User: Which surface of the target does this minibinder cover? The target is a DUF1905 domain-containing protein from Sulfolobaceae.

Target sequence: MEVTQLLIPGLTVHKYESKGGIYALIIPKSFTHYISKSKVWEVIVVIDGKEMNIGVRSVYRTGKDVYMLSLPKKNMENLWKRLMEEKKKIDIIVKLPEVLA

Starting binder, 76 residues: MEEVRYVRDFTREELVEYLRRELRISRELAEGYASFILKRPVRRGDRIMMPGKDANIFLERDEDGEPFLVLVRRPQ

Modelled complex:
Amino acid sequence: MEVTQLLIPGLTVHKYESKGGIYALIIPKSFTHYISKSKVWEVIVVIDGKEMNIGVRSVYRTGKDVYMLSLPKKNMENLWKRLMEEKKKIDIIVKLPEVLA
Amino acid sequence: MEEVRYVRDFTREELVEYLRRELRISRELAEGYASFILKRPVRRGDRIMMPGKDANIFLERDEDGEPFLVLVRRPQ
């Protein structure tokens, strides 16, 4: 069974200090109905055309109408910090249940 | 009704305008979609969804590996 994969392009990395200093991507409003709080998703990050599967991630609501997808911290903090400092745009691919396709 | 278009039949500018028009999205988002379409390997069997206001475009590869787009409109 094929899994439909959602593209969310052109994201930048943010650090959210009030959650213990996690790195995250802000989900644009036009994509929020595909992504729900508490639902876990397999996510692939695309950086400079290279795919990196970051595993299963959750979407968190923080503040009013802001949704974030967490990025893994273990062994990857320096990568996220560098991407954030450079304001590098990255894409993600989110695997969706077939019912949403 | 689904409409099929091959990626090779577009210039970049034609692709951006097609995406912008058919998906009713901002030029910025259309450019992001176009950049992904033109520069990424999509594995055979993978289906990448690029949503818009009233439609989705799916990026796929045919049996020869050629990327193509499927425009699927949502019911009104």

Advisor: It covers the target's first strand and the hydrophobic patch beside it. The binder's second strand pairs with the backbone of target Gln5 and Leu7, while its second helix lies across target Leu7, Pro9, Phe31 and Ile93. All structures and binding outcomes here are computed, not measured.

User: What does the first step, L29E, do?

Advisor: It is predicted to weaken binding. Binder Leu29, in the second helix, rests against target Pro9 and Phe31. Glutamate trades that packing for a hydrogen bond to target Ser30, probably poor compensation for the nonpolar contact.

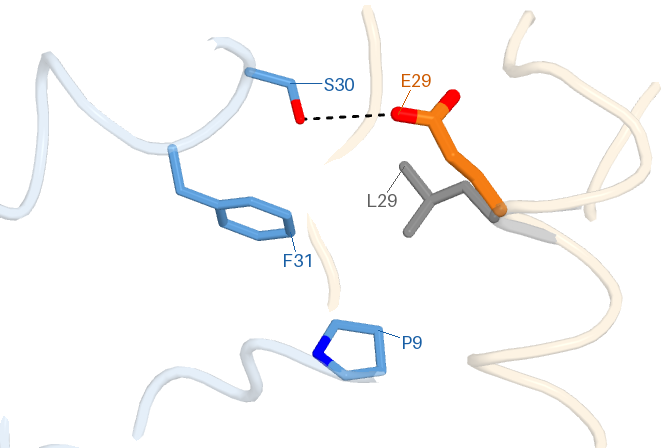
L29E beside target Pro9, Ser30 and Phe31, with the old side chain gray, the new one orange and target residues blue. In every panel, a dashed line is a polar contact in that particular model; the text counts only contacts that most of the models share.

User: And M50L, in the second strand?

Advisor: The mutation is predicted to weaken binding relative to the start. Both side chains meet target Leu7, so the contacts leave the loss unexplained. Flexible, unbranched methionine may simply fit there more easily.

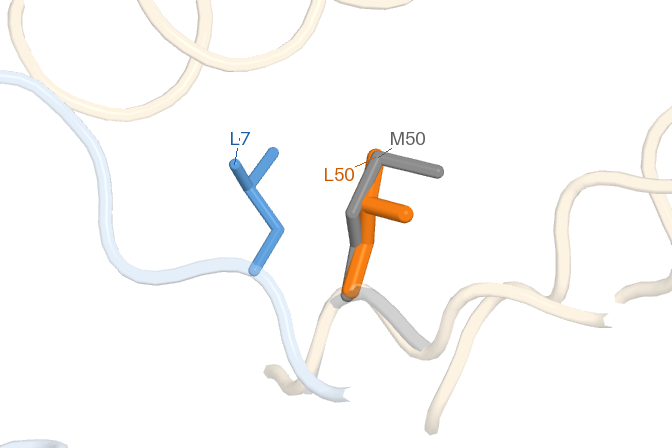
M50L next to target Leu7.

User: What about reversing a charge on that strand with D46R?

Advisor: Predicted binding is essentially unchanged, so the start remains the running best. Binder Asp46 only grazes target Glu2 and Gln5. Arginine hydrogen-bonds to target Gln5 and forms a salt bridge with Glu51, and binder Arg47 gains a backbone hydrogen bond to target Val3. The cost of taking polar groups out of water may offset these additions.

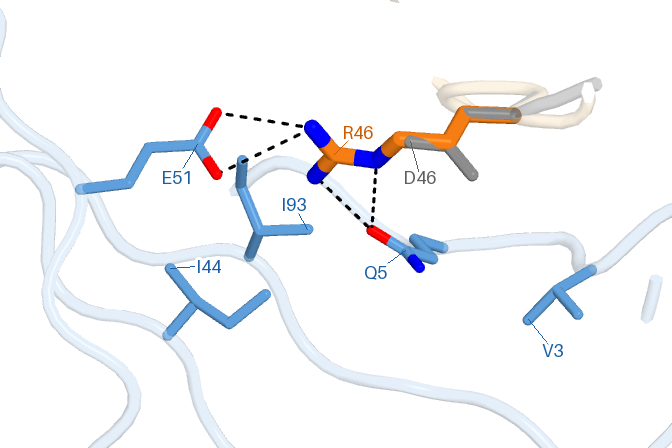
D46R with target Val3, Gln5, Ile44, Glu51 and Ile93.

User: How does I48S fare?

Advisor: It is predicted to weaken binding severely. Binder Ile48, on the pairing strand, lies against target Gln5, and with serine the binder cannot be placed reliably. Isoleucine's hydrophobic bulk and preference for strands plausibly hold this segment in position.

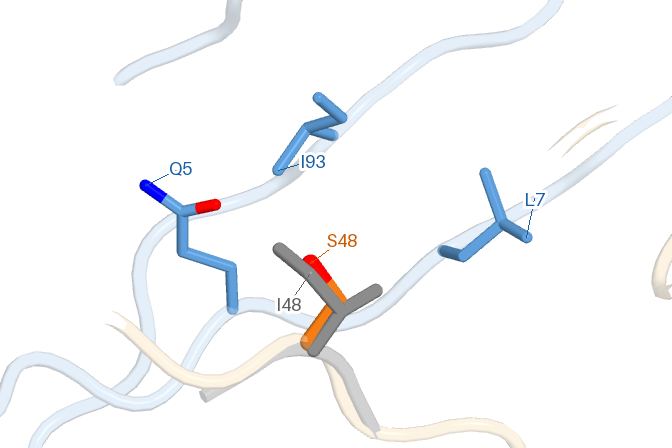
I48S near target Gln5, Leu7 and Ile93.

User: What happens with F36H in the second helix?

Advisor: Histidine is predicted to weaken binding. Like binder Phe36, it contacts target Leu7 and Ile93, and binder Arg47 even adds contacts with target Val3 and Thr4. The likely problem is chemical: a smaller, more polar ring suits two aliphatic neighbours less well.

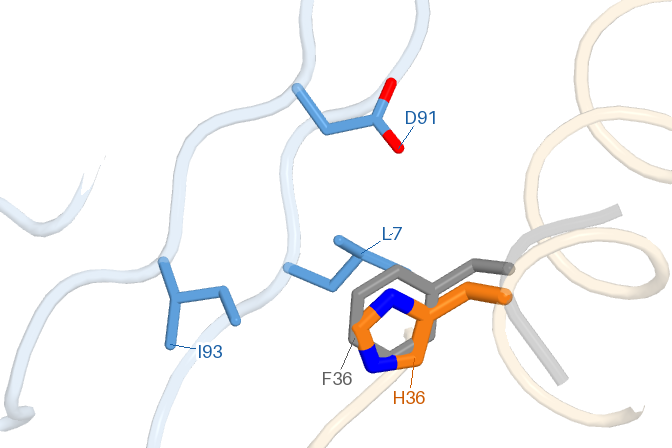
F36H with target Leu7, Asp91 and Ile93.

User: And an aromatic ring at binder position 29, L29F?

Advisor: This step is also predicted to weaken binding. Phenylalanine keeps leucine's contacts with target Pro9 and Phe31 and reaches Pro28, while binder Arg47 gains the backbone bond to target Val3. Those contacts don't account for the loss, though the ring may fit less comfortably than leucine.

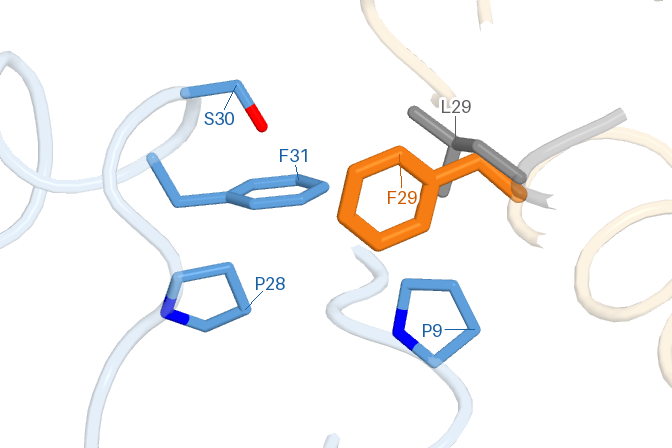
L29F among target Pro9, Pro28, Ser30 and Phe31.

User: What does R40Y do?

Advisor: It is predicted to strengthen binding, and this variant becomes the running best. Binder Arg40, in the loop after the second helix, has no lasting contact with the target. Tyrosine settles against target Val46 and Ile93 and hydrogen-bonds to Glu51. Binder Phe36 now also reaches target Val46 and Asp91, and binder Arg47 bonds to the backbone of target Val3. Tyrosine seems suited to the patch's rim, offering a ring to the nonpolar side and a hydroxyl to the acid.

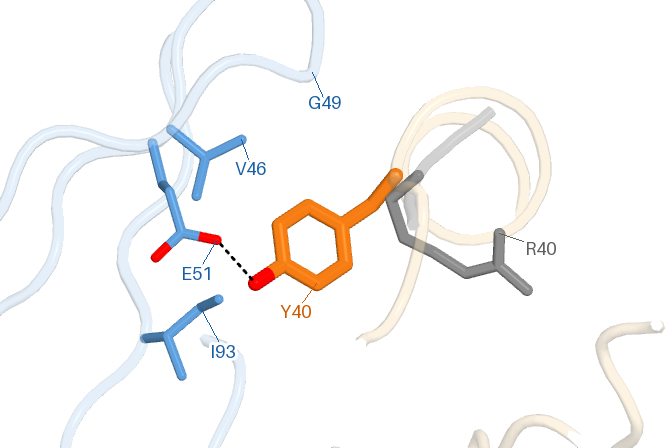
R40Y with target Val46, Gly49, Glu51 and Ile93.

User: With Tyr40 in the binder, what about D46T?

Advisor: Threonine is predicted to strengthen binding and joins R40Y in the running best. In this background binder Asp46 hydrogen-bonds to target Gln5, whereas threonine only brushes target Glu2, Val3 and Gln5, so the contacts offer no explanation. Beta-branched threonine favors strands more than aspartate or arginine does, and may steady the pairing strand.

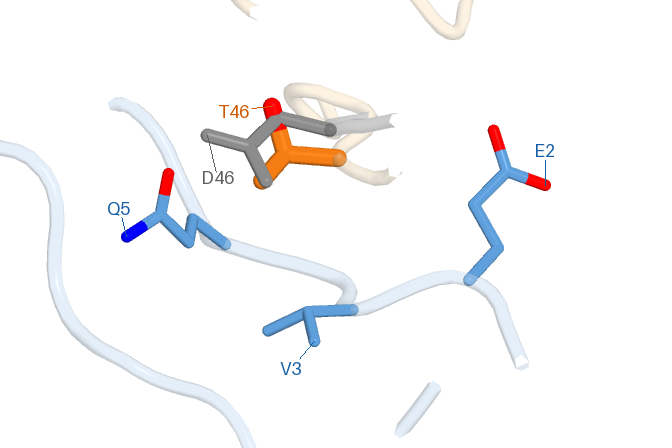
D46T beside target Glu2, Val3 and Gln5.

User: How does Y33W compare with that design?

Advisor: It is predicted to weaken binding sharply. Binder Tyr33, in the second helix, sits on target Leu7, Pro9 and Phe31. Tryptophan yields no dependable model of the complex, perhaps because its double ring is too large for this central site.

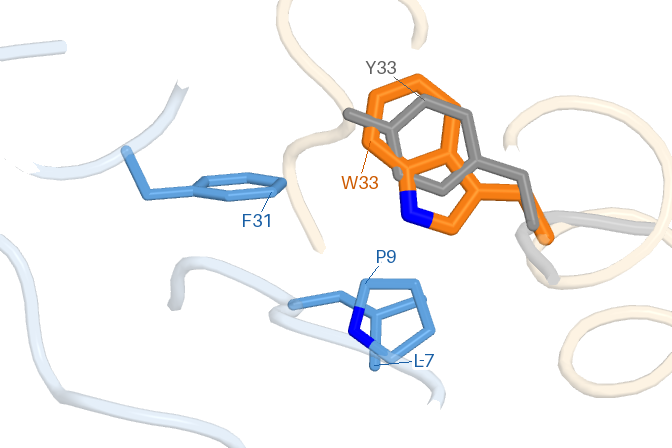
Y33W with target Leu7, Pro9 and Phe31.

User: And M50F?

Advisor: Phenylalanine is predicted to weaken binding greatly. It touches target Leu7 just as methionine does, so the cause isn't evident from the contacts. Together with M50L, it suggests a space that accepts a slender chain, tolerates branching poorly and a rigid ring still less.

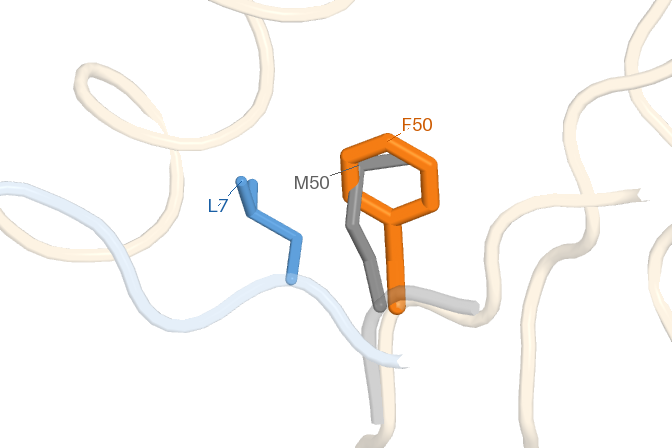
M50F next to target Leu7.

User: What comes of Y40E?

Advisor: The mutation is predicted to weaken binding, so tyrosine stays. The packing against target Val46 and the hydrogen bond to Glu51 give way to glancing contact with target Val46 and Gly49, and binder Phe36 loses target Val46 too. Glutamate lacks the ring and may be repelled by target Glu51.

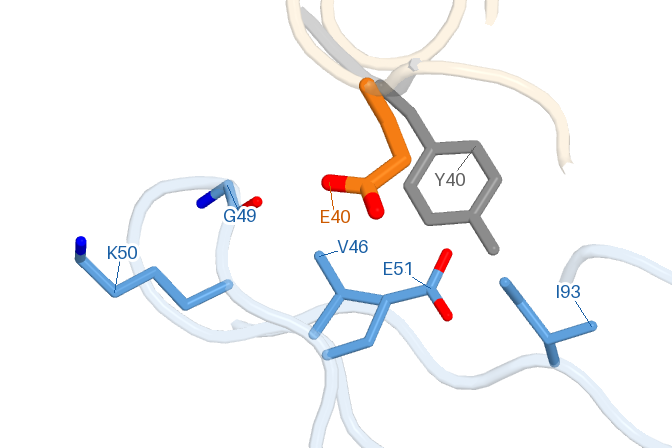
Y40E near target Val46, Gly49, Lys50, Glu51 and Ile93.

User: What about G45N, in the loop before the pairing strand?

Advisor: Predicted binding holds about level, and the running best keeps glycine. Either residue hydrogen-bonds to target Val3 through the backbone, which may be why the side chain matters little. Binder Thr46 adds contact with target Gln5, without evident benefit.

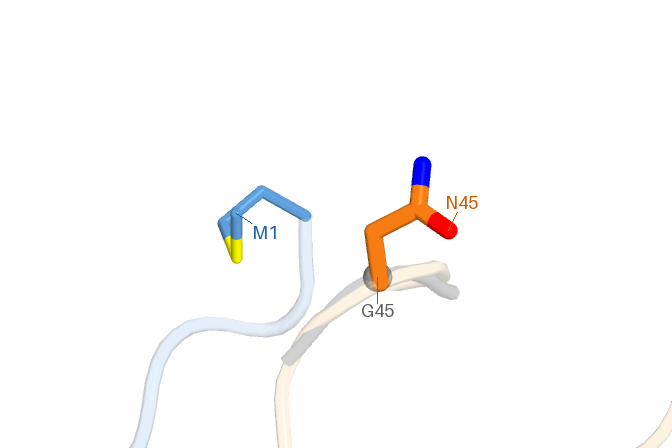
G45N beside target Met1.

User: And F58E, in the binder's third strand?

Advisor: It is predicted to weaken binding. Binder Phe58 merely skims target Thr4, and glutamate makes no persistent contact. Elsewhere, however, binder Arg47 loses its contact with target Glu2 and its hydrogen bond to target Thr4, and binder Met49 loses target Leu96. The ring may therefore support the residues that do meet the target.

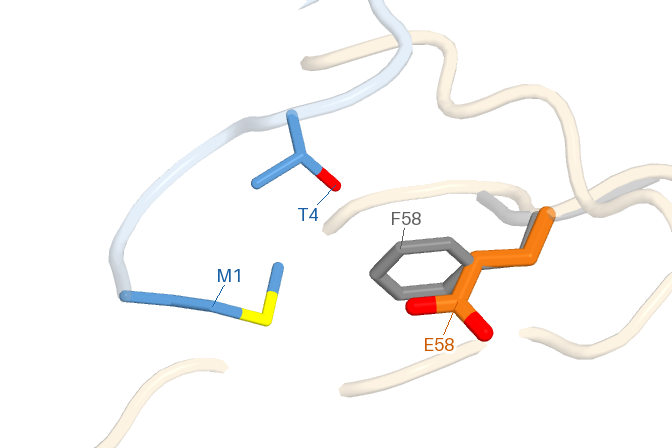
F58E with target Met1 and Thr4.

User: What does E60R do on the same strand?

Advisor: This reversal is predicted to strengthen binding, and it is carried forward with R40Y and D46T. Binder Glu60 lies near target Glu2, a like charge. Arginine instead rests against that glutamate and forms a salt bridge, while binder Met49 gains contact with target Ala101. Turning repulsion into attraction is the likely benefit.

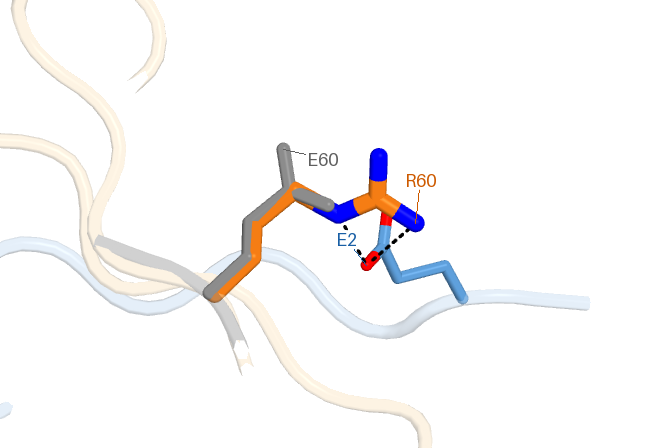
E60R beside target Glu2.

User: How does R47N fare against that running best?

Advisor: Asparagine is predicted to weaken binding. Binder Arg47, on the pairing strand, lies along target Glu2 and Thr4, hydrogen-bonds to Thr4 and pairs with the backbone of Val3 and Gln5. Asparagine retains only the bonds to target Thr4 and Gln5. Binder Ile48 also loses target Leu7, and binder Met49 loses target Ala101, suggesting that the strand sits less snugly.

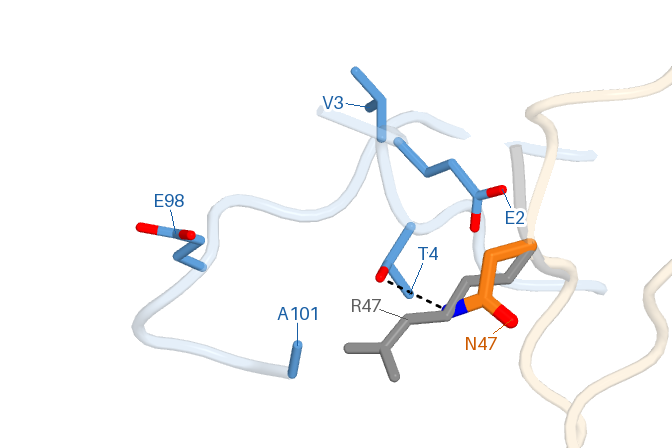
R47N with target Glu2, Val3, Thr4, Glu98 and Ala101.

User: And R47S?

Advisor: That too is predicted to weaken binding, so arginine stays. Serine preserves both backbone pairings and the contact with target Glu2, but gives up target Thr4. Binder Phe58 picks up Thr4, while binder Met49 loses target Leu96 and Ala101. Backbone pairing alone seems insufficient, and both short replacements point to a role for arginine's reach.

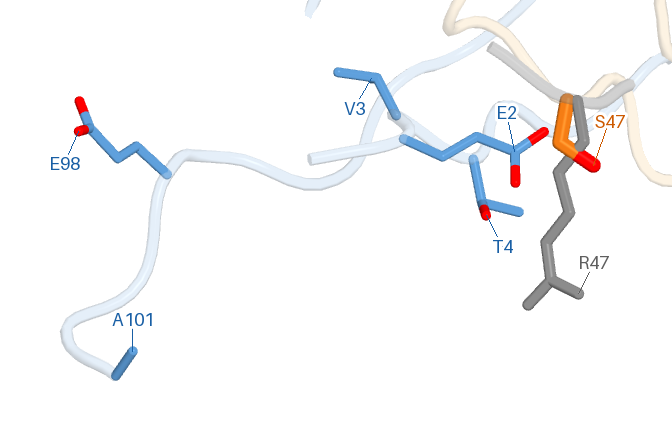
R47S with target Glu2, Val3, Thr4, Glu98 and Ala101.

User: Which design is best overall?

Advisor: The one combining R40Y, D46T and E60R, which together are predicted to strengthen binding greatly over the start. Its interface is modelled with confidence and also includes salt bridges from binder Lys39 to target Asp48 and from binder Arg43 to target Glu51.

Its sequence: MEEVRYVRDFTREELVEYLRRELRISRELAEGYASFILKYPVRRGTRIMMPGKDANIFLRRDEDGEPFLVLVRRPQ

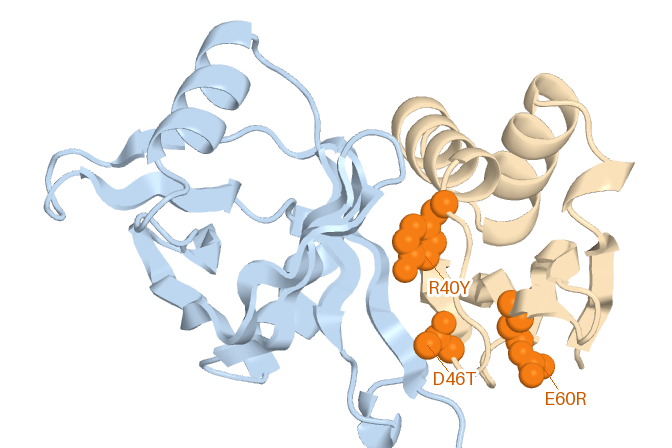
The whole final complex, with the target pale blue, the binder pale orange and the side chains changed by R40Y, D46T and E60R as orange spheres.

User: So what does this target want from a binder?

Advisor: The predictions favor a strand that pairs with the backbone of target Val3, Gln5 and Leu7. On the binder, that means threonine at 46, a long arginine at 47, isoleucine at 48 and flexible methionine at 50, with Met49 and Pro51 covering target Leu6 and Tyr34.

Over the hydrophobic patch, they favor closely fitted binder Leu29, Tyr33 and Phe36, extended by Tyr40, whose hydroxyl reaches target Glu51. On the binder's third strand, they favor Phe58 as apparent support and a positive residue at 60 facing target Glu2.

They disfavor polar replacements at binder positions 29, 36, 48 and 58, acids at 40 and 60, and short side chains at 47. Extra bulk at 29, 33 and 50 also fares poorly, as does branching at 50, so shape appears to matter as well as hydrophobicity.